# Designing a nanobody against dihydrofolate reductase

Target, dihydrofolate reductase from Pseudomonadota: MIHLISAVGRSGQLGLDNKLPWHCPEDLKWFKEMTMGQVVVVGHNTAQTLPPLPGRWIHVMGRDQTCQEVIEAFPDLDIWIIGGAKTYAKWLPYVDRFHINVIDYDGPADTWMPALFADRTKEAVR

Starting nanobody, numbered sequentially rather than by an antibody scheme: DVQLVESGGGLVQPGGSLRLSCAASESISSTDALAWYRQGPGEQRELVAVIFSPRLIKYADSVKGRFTISRDNAKNMVYLLMSNLRPEDTAVYYCNRSSGGPWGQGTQVTVSS

In silico complex, binder last:
Amino acid sequence: MIHLISAVGRSGQLGLDNKLPWHCPEDLKWFKEMTMGQVVVVGHNTAQTLPPLPGRWIHVMGRDQTCQEVIEAFPDLDIWIIGGAKTYAKWLPYVDRFHINVIDYDGPADTWMPALFADRTKEAVR
Amino acid sequence: DVQLVESGGGLVQPGGSLRLSCAASESISSTDALAWYRQGPGEQRELVAVIFSPRLIKYADSVKGRFTISRDNAKNMVYLLMSNLRPEDTAVYYCNRSSGGPWGQGTQVTVSS
């Protein structure tokens, strides 16, 4: 089963200067709880700044690696797509479950959630 | 870099058992997940088992109930106990850790009558 998990600002903000534009410990706790003991998939660029994620298996997706190749590398396991924006867009046709936390932030960003997610089911976290 | 060396493979009849070992060249962080992969002829490498913590272990469905992953942090060792082996388990087996690093040579397991 393929899961996509993300936190977004109210206008779809994902990042600013290669960091989250907000400080939200509740979102980080939710992310940890949802992804603990899971295979997580991250894009090459996002992996460059990703902090250690204890208790998770991090798969950095190769620039030329297809989604199907990743699926076949983890047979019968859940896969959690954790970003960034290009990786979310690439995985969209494969996602079975969406886990989106909308952060109370409407400030500046330089990275945005792909518009194709606008109508997807969201899971609130508190 | 931590080097990982696989051993314990061999030729075994269907229904047989083997214990694979993976020796690390230095201490592995207790927060690193450790896994066994396998690659059959003409196939890509696939995950078989992963141990995230002593109480959080996952297996591919094809090996559930037959394979057991374990780790010994004091000895810097990871193990895969394989039982009730089948011809489709024939592969080169590799270990790795979640923080990454180069793949080892692997250890060949051949299940044949």

All structures and binding effects described here are computed predictions, not measurements.

## Variant 1

Is the G100->N version a better binder than the starting design?

Yes, it is predicted to be far better. With glycine at this CDR3 position, the nanobody has no reliable binding pose. Asparagine rests against target V60, in a strand, and hydrogen-bonds to its backbone, probably anchoring the loop. This variant becomes the parent sequence, on which further mutations are made.

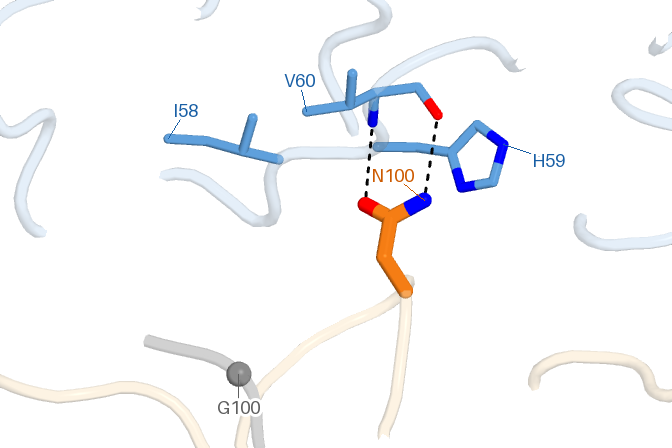
G100->N near target I58, H59 and V60, with the old binder superimposed on the new pose (old side chain gray, new one orange, target residues blue). The close-ups each come from a single predicted structure, whose polar contacts are dashed; a bond that most other predictions lack is treated as absent in the text.

## Variant 2

Say we engineer Y59->A into the binder: gain, loss or no real change?

No real change is predicted. Binder Y59, in CDR2, only grazes target L77, and alanine does the same, so the aromatic ring seems dispensable. The parent sequence stays.

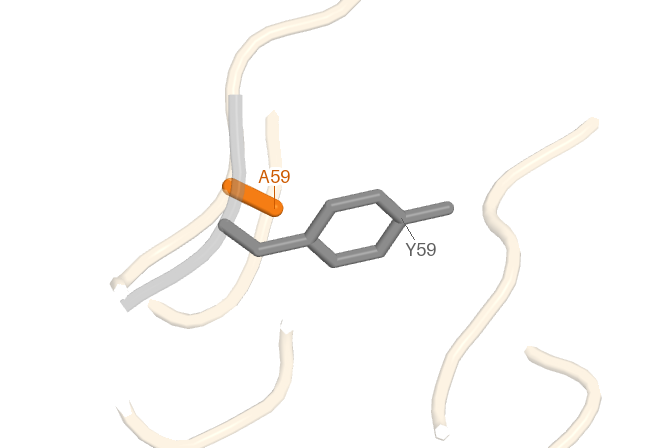
Y59->A, with no target residue near enough to draw.

## Variant 3

If we introduce L56->F, does binding go down?

Yes, predicted binding drops sharply. The CDR2 leucine lies against target G37, in a loop, whereas the phenylalanine variant has no dependable pose. A rigid ring may be too bulky so near the target's backbone. The mutation is discarded.

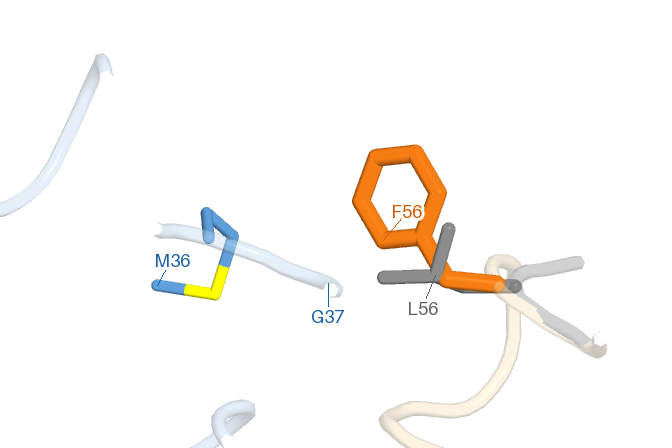
L56->F beside target M36 and G37.

## Variant 4

Is N96->F worth synthesizing if the goal is tighter binding?

No, it is expected to bind far worse. Binder N96, at the base of CDR3, only brushes target W57, yet with phenylalanine the model finds no convincing complex. Losing so faint a contact hardly explains this, though the ring may crowd its surroundings. N96 stays.

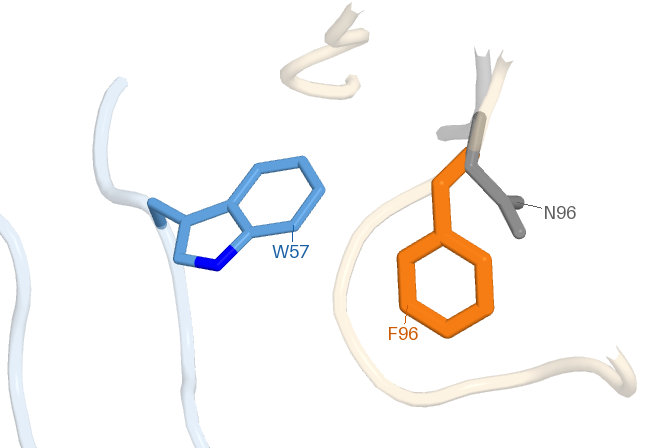
N96->F beside target W57.

## Variant 5

Is A33->L enhancing, neutral or detrimental for affinity?

It is predicted to be strongly detrimental. The methyl group of A33, in CDR1, sits against target W57, and leucine leaves the pose uncertain. Both side chains are hydrophobic, so size is the likely problem. The parent sequence is unchanged.

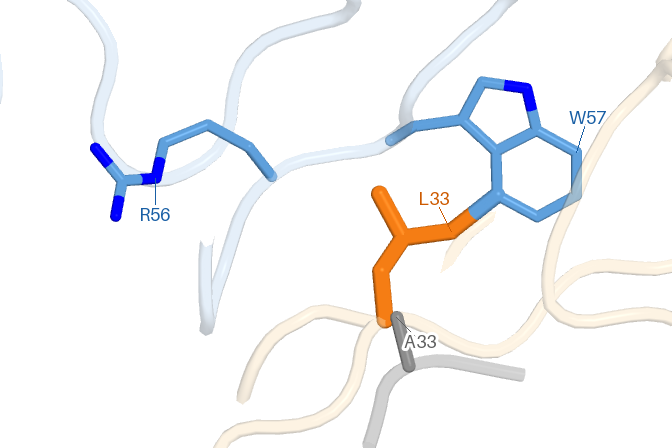
A33->L beside target R56 and W57.

## Variant 6

In which direction, if any, does A33->W move binding?

Predicted binding moves steeply downward. Alanine's contact with target W57 gives way to no clear pose at all. Tryptophans can stack together, but this result and the leucine one suggest there is room only for something small. A33 is kept.

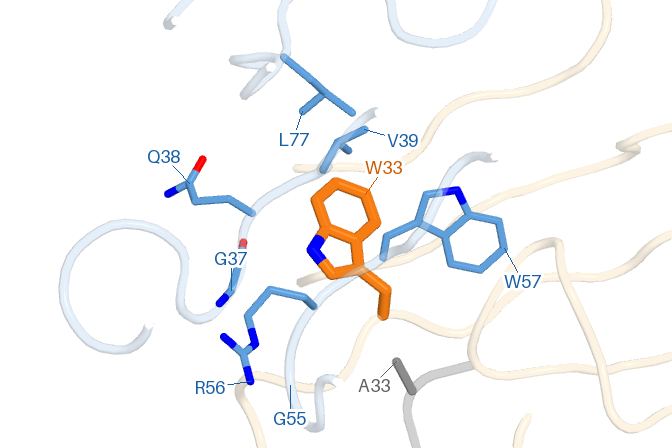
A33->W amid target G37, Q38, V39, G55, R56, W57 and L77.

## Variant 7

Does S99->P make a better binder than the parent sequence?

No, it makes a much poorer one in the model. This CDR3 serine nestles against W57 and H59 on a target strand and hydrogen-bonds to H59. The proline variant has no reliable pose, perhaps because proline cannot donate a hydrogen bond and constrains the loop. It is set aside.

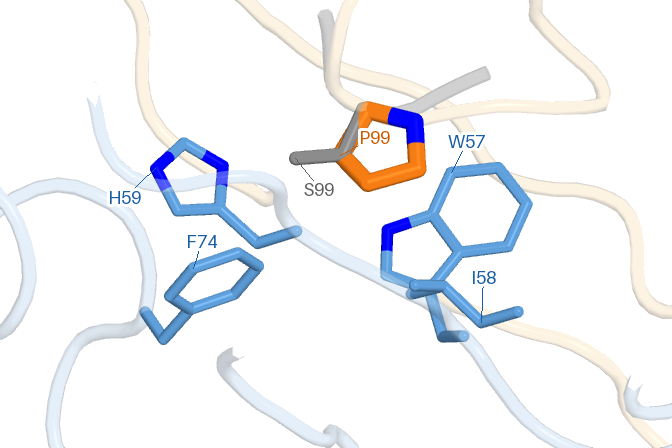
S99->P near target W57, I58, H59 and F74.

## Variant 8

Suppose we put S99->Q into the binder: does it gain, lose or stay level?

A large loss is predicted. A pose survives, but glutamine exchanges serine's contacts with target W57 and H59 for packing and a backbone-to-backbone hydrogen bond with I58.

Elsewhere, binder F52 now touches target Q38, and binder K58 trades its packing on Q38 for hydrogen bonds to Q38 and the G37 backbone. Binder N100 stops packing against target V60. The longer side chain seems to displace CDR3 at a cost the new bonds do not repay, so S99 stays.

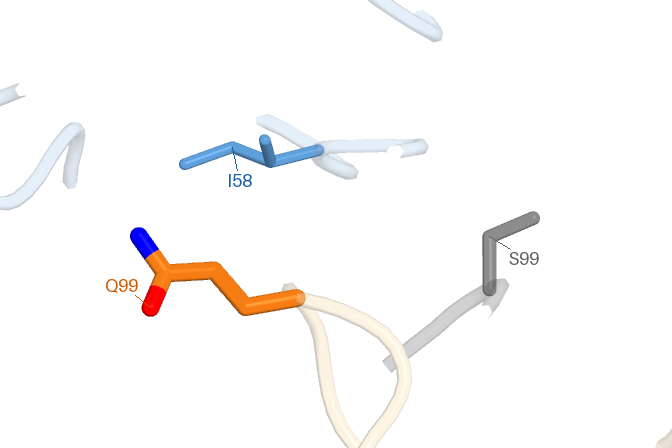
S99->Q beside target I58, with the old binder superimposed on the new pose.

## Variant 9

Does binding fall if we introduce R97->M?

No, predicted binding holds steady. Arginine and methionine at this CDR3 position both just skim target W57, suggesting that the positive charge adds little. The mutation is not carried forward.

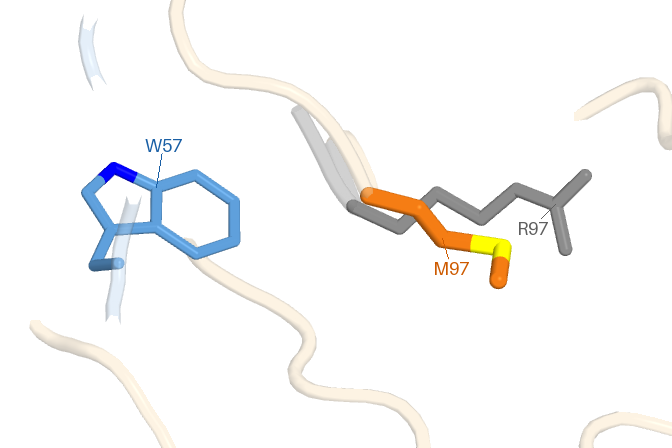
R97->M beside target W57.

## Variant 10

Would N100->Y be worth making for tighter binding?

No, it is predicted to bind much more weakly. Asparagine packs against target V60 and bonds to its backbone, while tyrosine, like the original glycine, yields no trustworthy pose. The site appears to suit a compact polar group, and tyrosine's hydroxyl sits at the far end of a bulky ring. N100 remains.

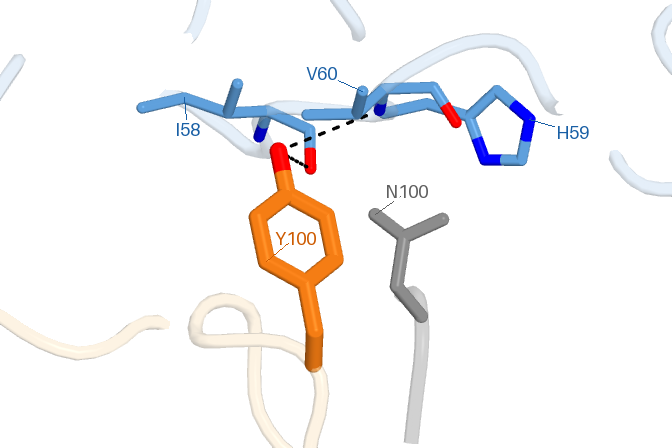
N100->Y near target I58, H59 and V60.

## Variant 11

How should T31->I be classified: enhancing, neutral or detrimental?

It is predicted to be enhancing. Neither threonine nor isoleucine at this CDR1 position keeps a lasting contact with the target. However, neighboring binder D32 now packs against target P54 and hydrogen-bonds to the G55 backbone, and binder K58 switches from packing against target Q38 to hydrogen-bonding with it.

The benefit therefore looks indirect, perhaps arising from a change in how CDR1 sits. This variant becomes the parent sequence.

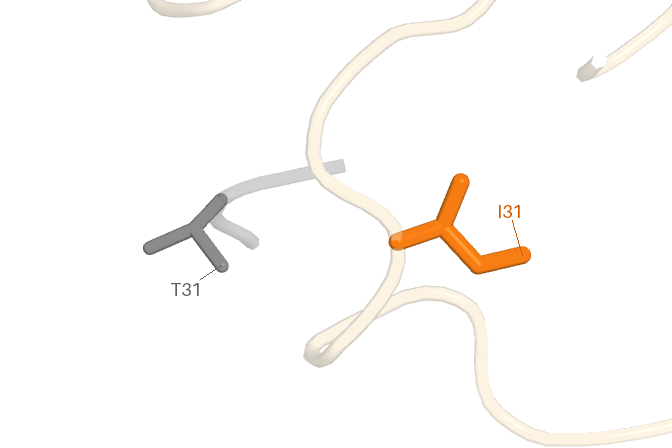
T31->I, with the old binder superimposed on the new pose and no target residue near enough to draw.

## Variant 12

Which way, if either, does S53->N shift binding?

No shift is predicted. Neither serine nor asparagine at this CDR2 position engages the target consistently, which probably makes the polar swap harmless. The parent sequence stands.

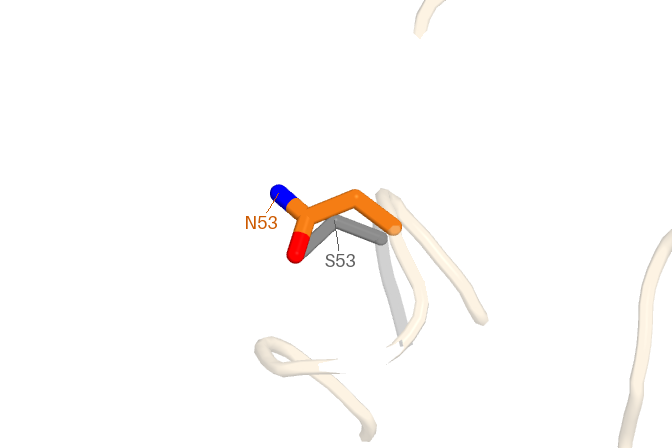
S53->N, with no target residue near enough to draw.

## Variant 13

Is the P54->E version a better binder than the parent sequence?

No, the two are on par in the model. Binder P54, in CDR2, has no persistent target contact, and glutamate gains none. Neither proline's rigidity nor an added negative charge seems to matter much here. Proline is retained.

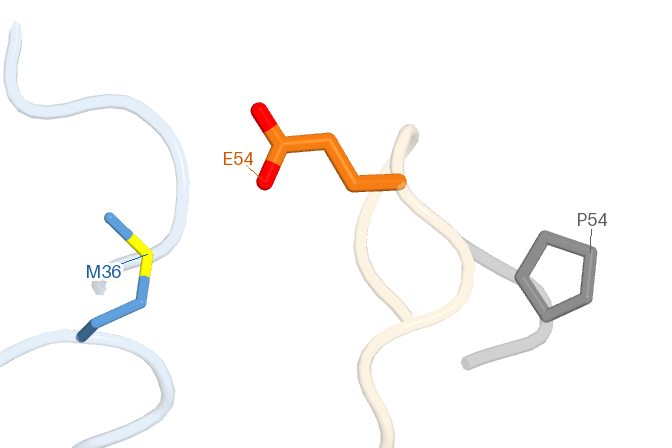
P54->E near target M36, with the old binder superimposed on the new pose.

## Variant 14

Say we build in R97->L: gain, loss or no real change?

No real change is expected. Leucine, like the CDR3 arginine it replaces, makes only glancing contact with target W57, so a more hydrophobic side chain apparently finds little to grip. The mutation is not adopted.

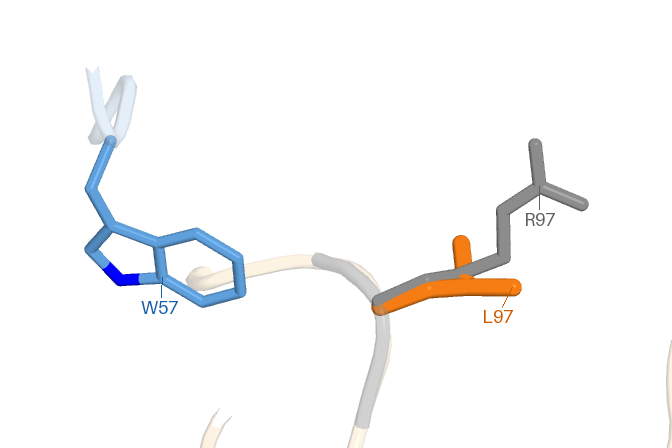
R97->L beside target W57.

## Variant 15

If we make F52->G, does binding decline?

Yes, predicted binding falls a long way. This CDR2 phenylalanine spreads across target G37, G55, R56 and W57, and with glycine no credible pose remains. The ring probably supplies essential packing surface, though glycine may also loosen the loop. F52 is kept.

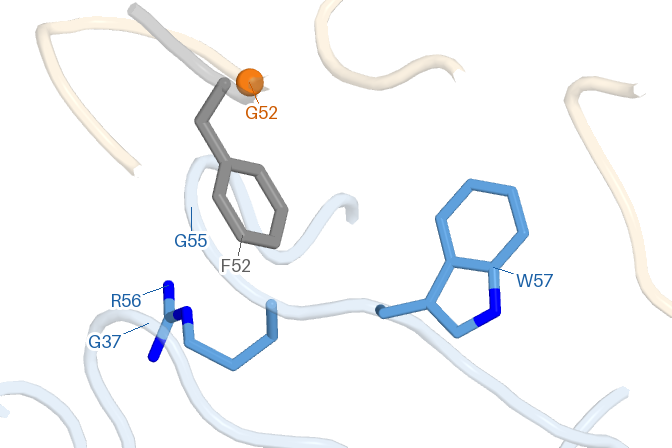
F52->G near target G37, G55, R56 and W57, with the variant superimposed on the earlier design's pose.

## Variant 16

Is L56->N worth synthesizing in pursuit of tighter binding?

Probably not, as predicted binding is about the same. In the current parent sequence, the CDR2 leucine lies against target M36 and G37, while asparagine merely brushes G37. That packing seems to count for little, which supports bulk as the trouble with phenylalanine. L56 stays.

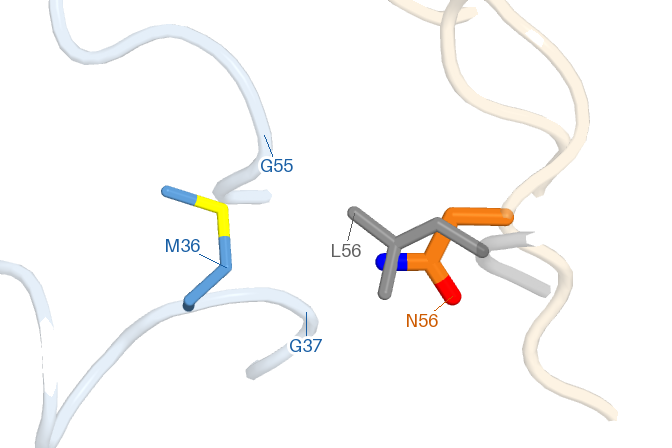
L56->N near target M36, G37 and G55.

## Variant 17

Does S99->T count as enhancing, neutral or detrimental?

It is strongly detrimental in the prediction. Serine packs against target W57 and H59 and hydrogen-bonds to H59. Threonine keeps a hydroxyl and adds only a methyl, yet the pose becomes unreliable. Together with proline and glutamine, this suggests a CDR3 site too tight for anything larger than serine. The parent sequence is unchanged.

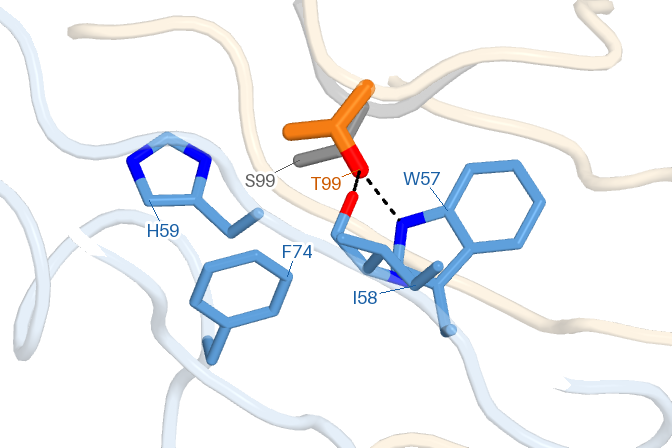
S99->T near target W57, I58, H59 and F74.

## Variant 18

What is the direction of any change in binding when R97->M is made in the parent sequence that carries I31?

No change in either direction is predicted. Methionine again matches arginine's slight touch on target W57, so this CDR3 position seems just as tolerant in the newer background. R97 stays.

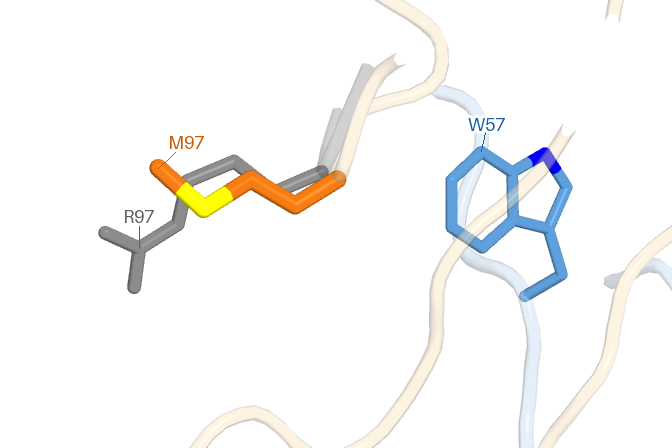
R97->M next to target W57.

## What the predictions favor

The best design overall is variant 11, which carries G100->N/T31->I. It has a confidently modelled interface and is predicted to bind far better than the starting design.

Its sequence is: DVQLVESGGGLVQPGGSLRLSCAASESISSIDALAWYRQGPGEQRELVAVIFSPRLIKYADSVKGRFTISRDNAKNMVYLLMSNLRPEDTAVYYCNRSSNGPWGQGTQVTVSS

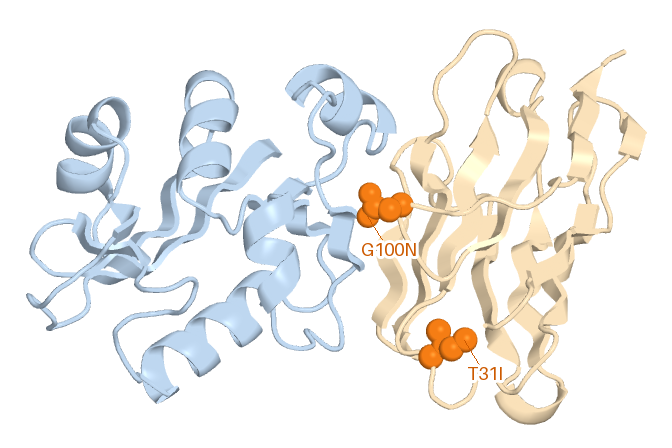
The whole final complex, with the target pale blue, the binder pale orange and the side chains that differ from the start as orange spheres.

The modelled interface centers on the target strand from W57 to V60. Binder A33, A35, Y37, V50, F52 and S99 surround target W57, with Y37 also hydrogen-bonding to it. Here the predictions favor a small side chain at binder position 33, a broad aromatic ring at 52, serine at 99 to bond with target H59, and asparagine at 100 to reach the V60 backbone. They also favor isoleucine at 31, apparently for its effect on other residues, including the contacts of binder D32 with target P54 and G55.

Around this core, binder K58 engages target Q38 and L77. Framework residues Q44, E46, L47 and D61 meet target E69 and the stretch from A73 to L77, although no variant tests these positions.

The predictions argue against enlarging binder A33 or S99, removing the F52 side chain, or placing the tested aromatic residues at 56, 96 and 100. The substitutions tried at binder 53, 54, 59 and 97, along with asparagine at 56, are tolerated but bring no predicted gain.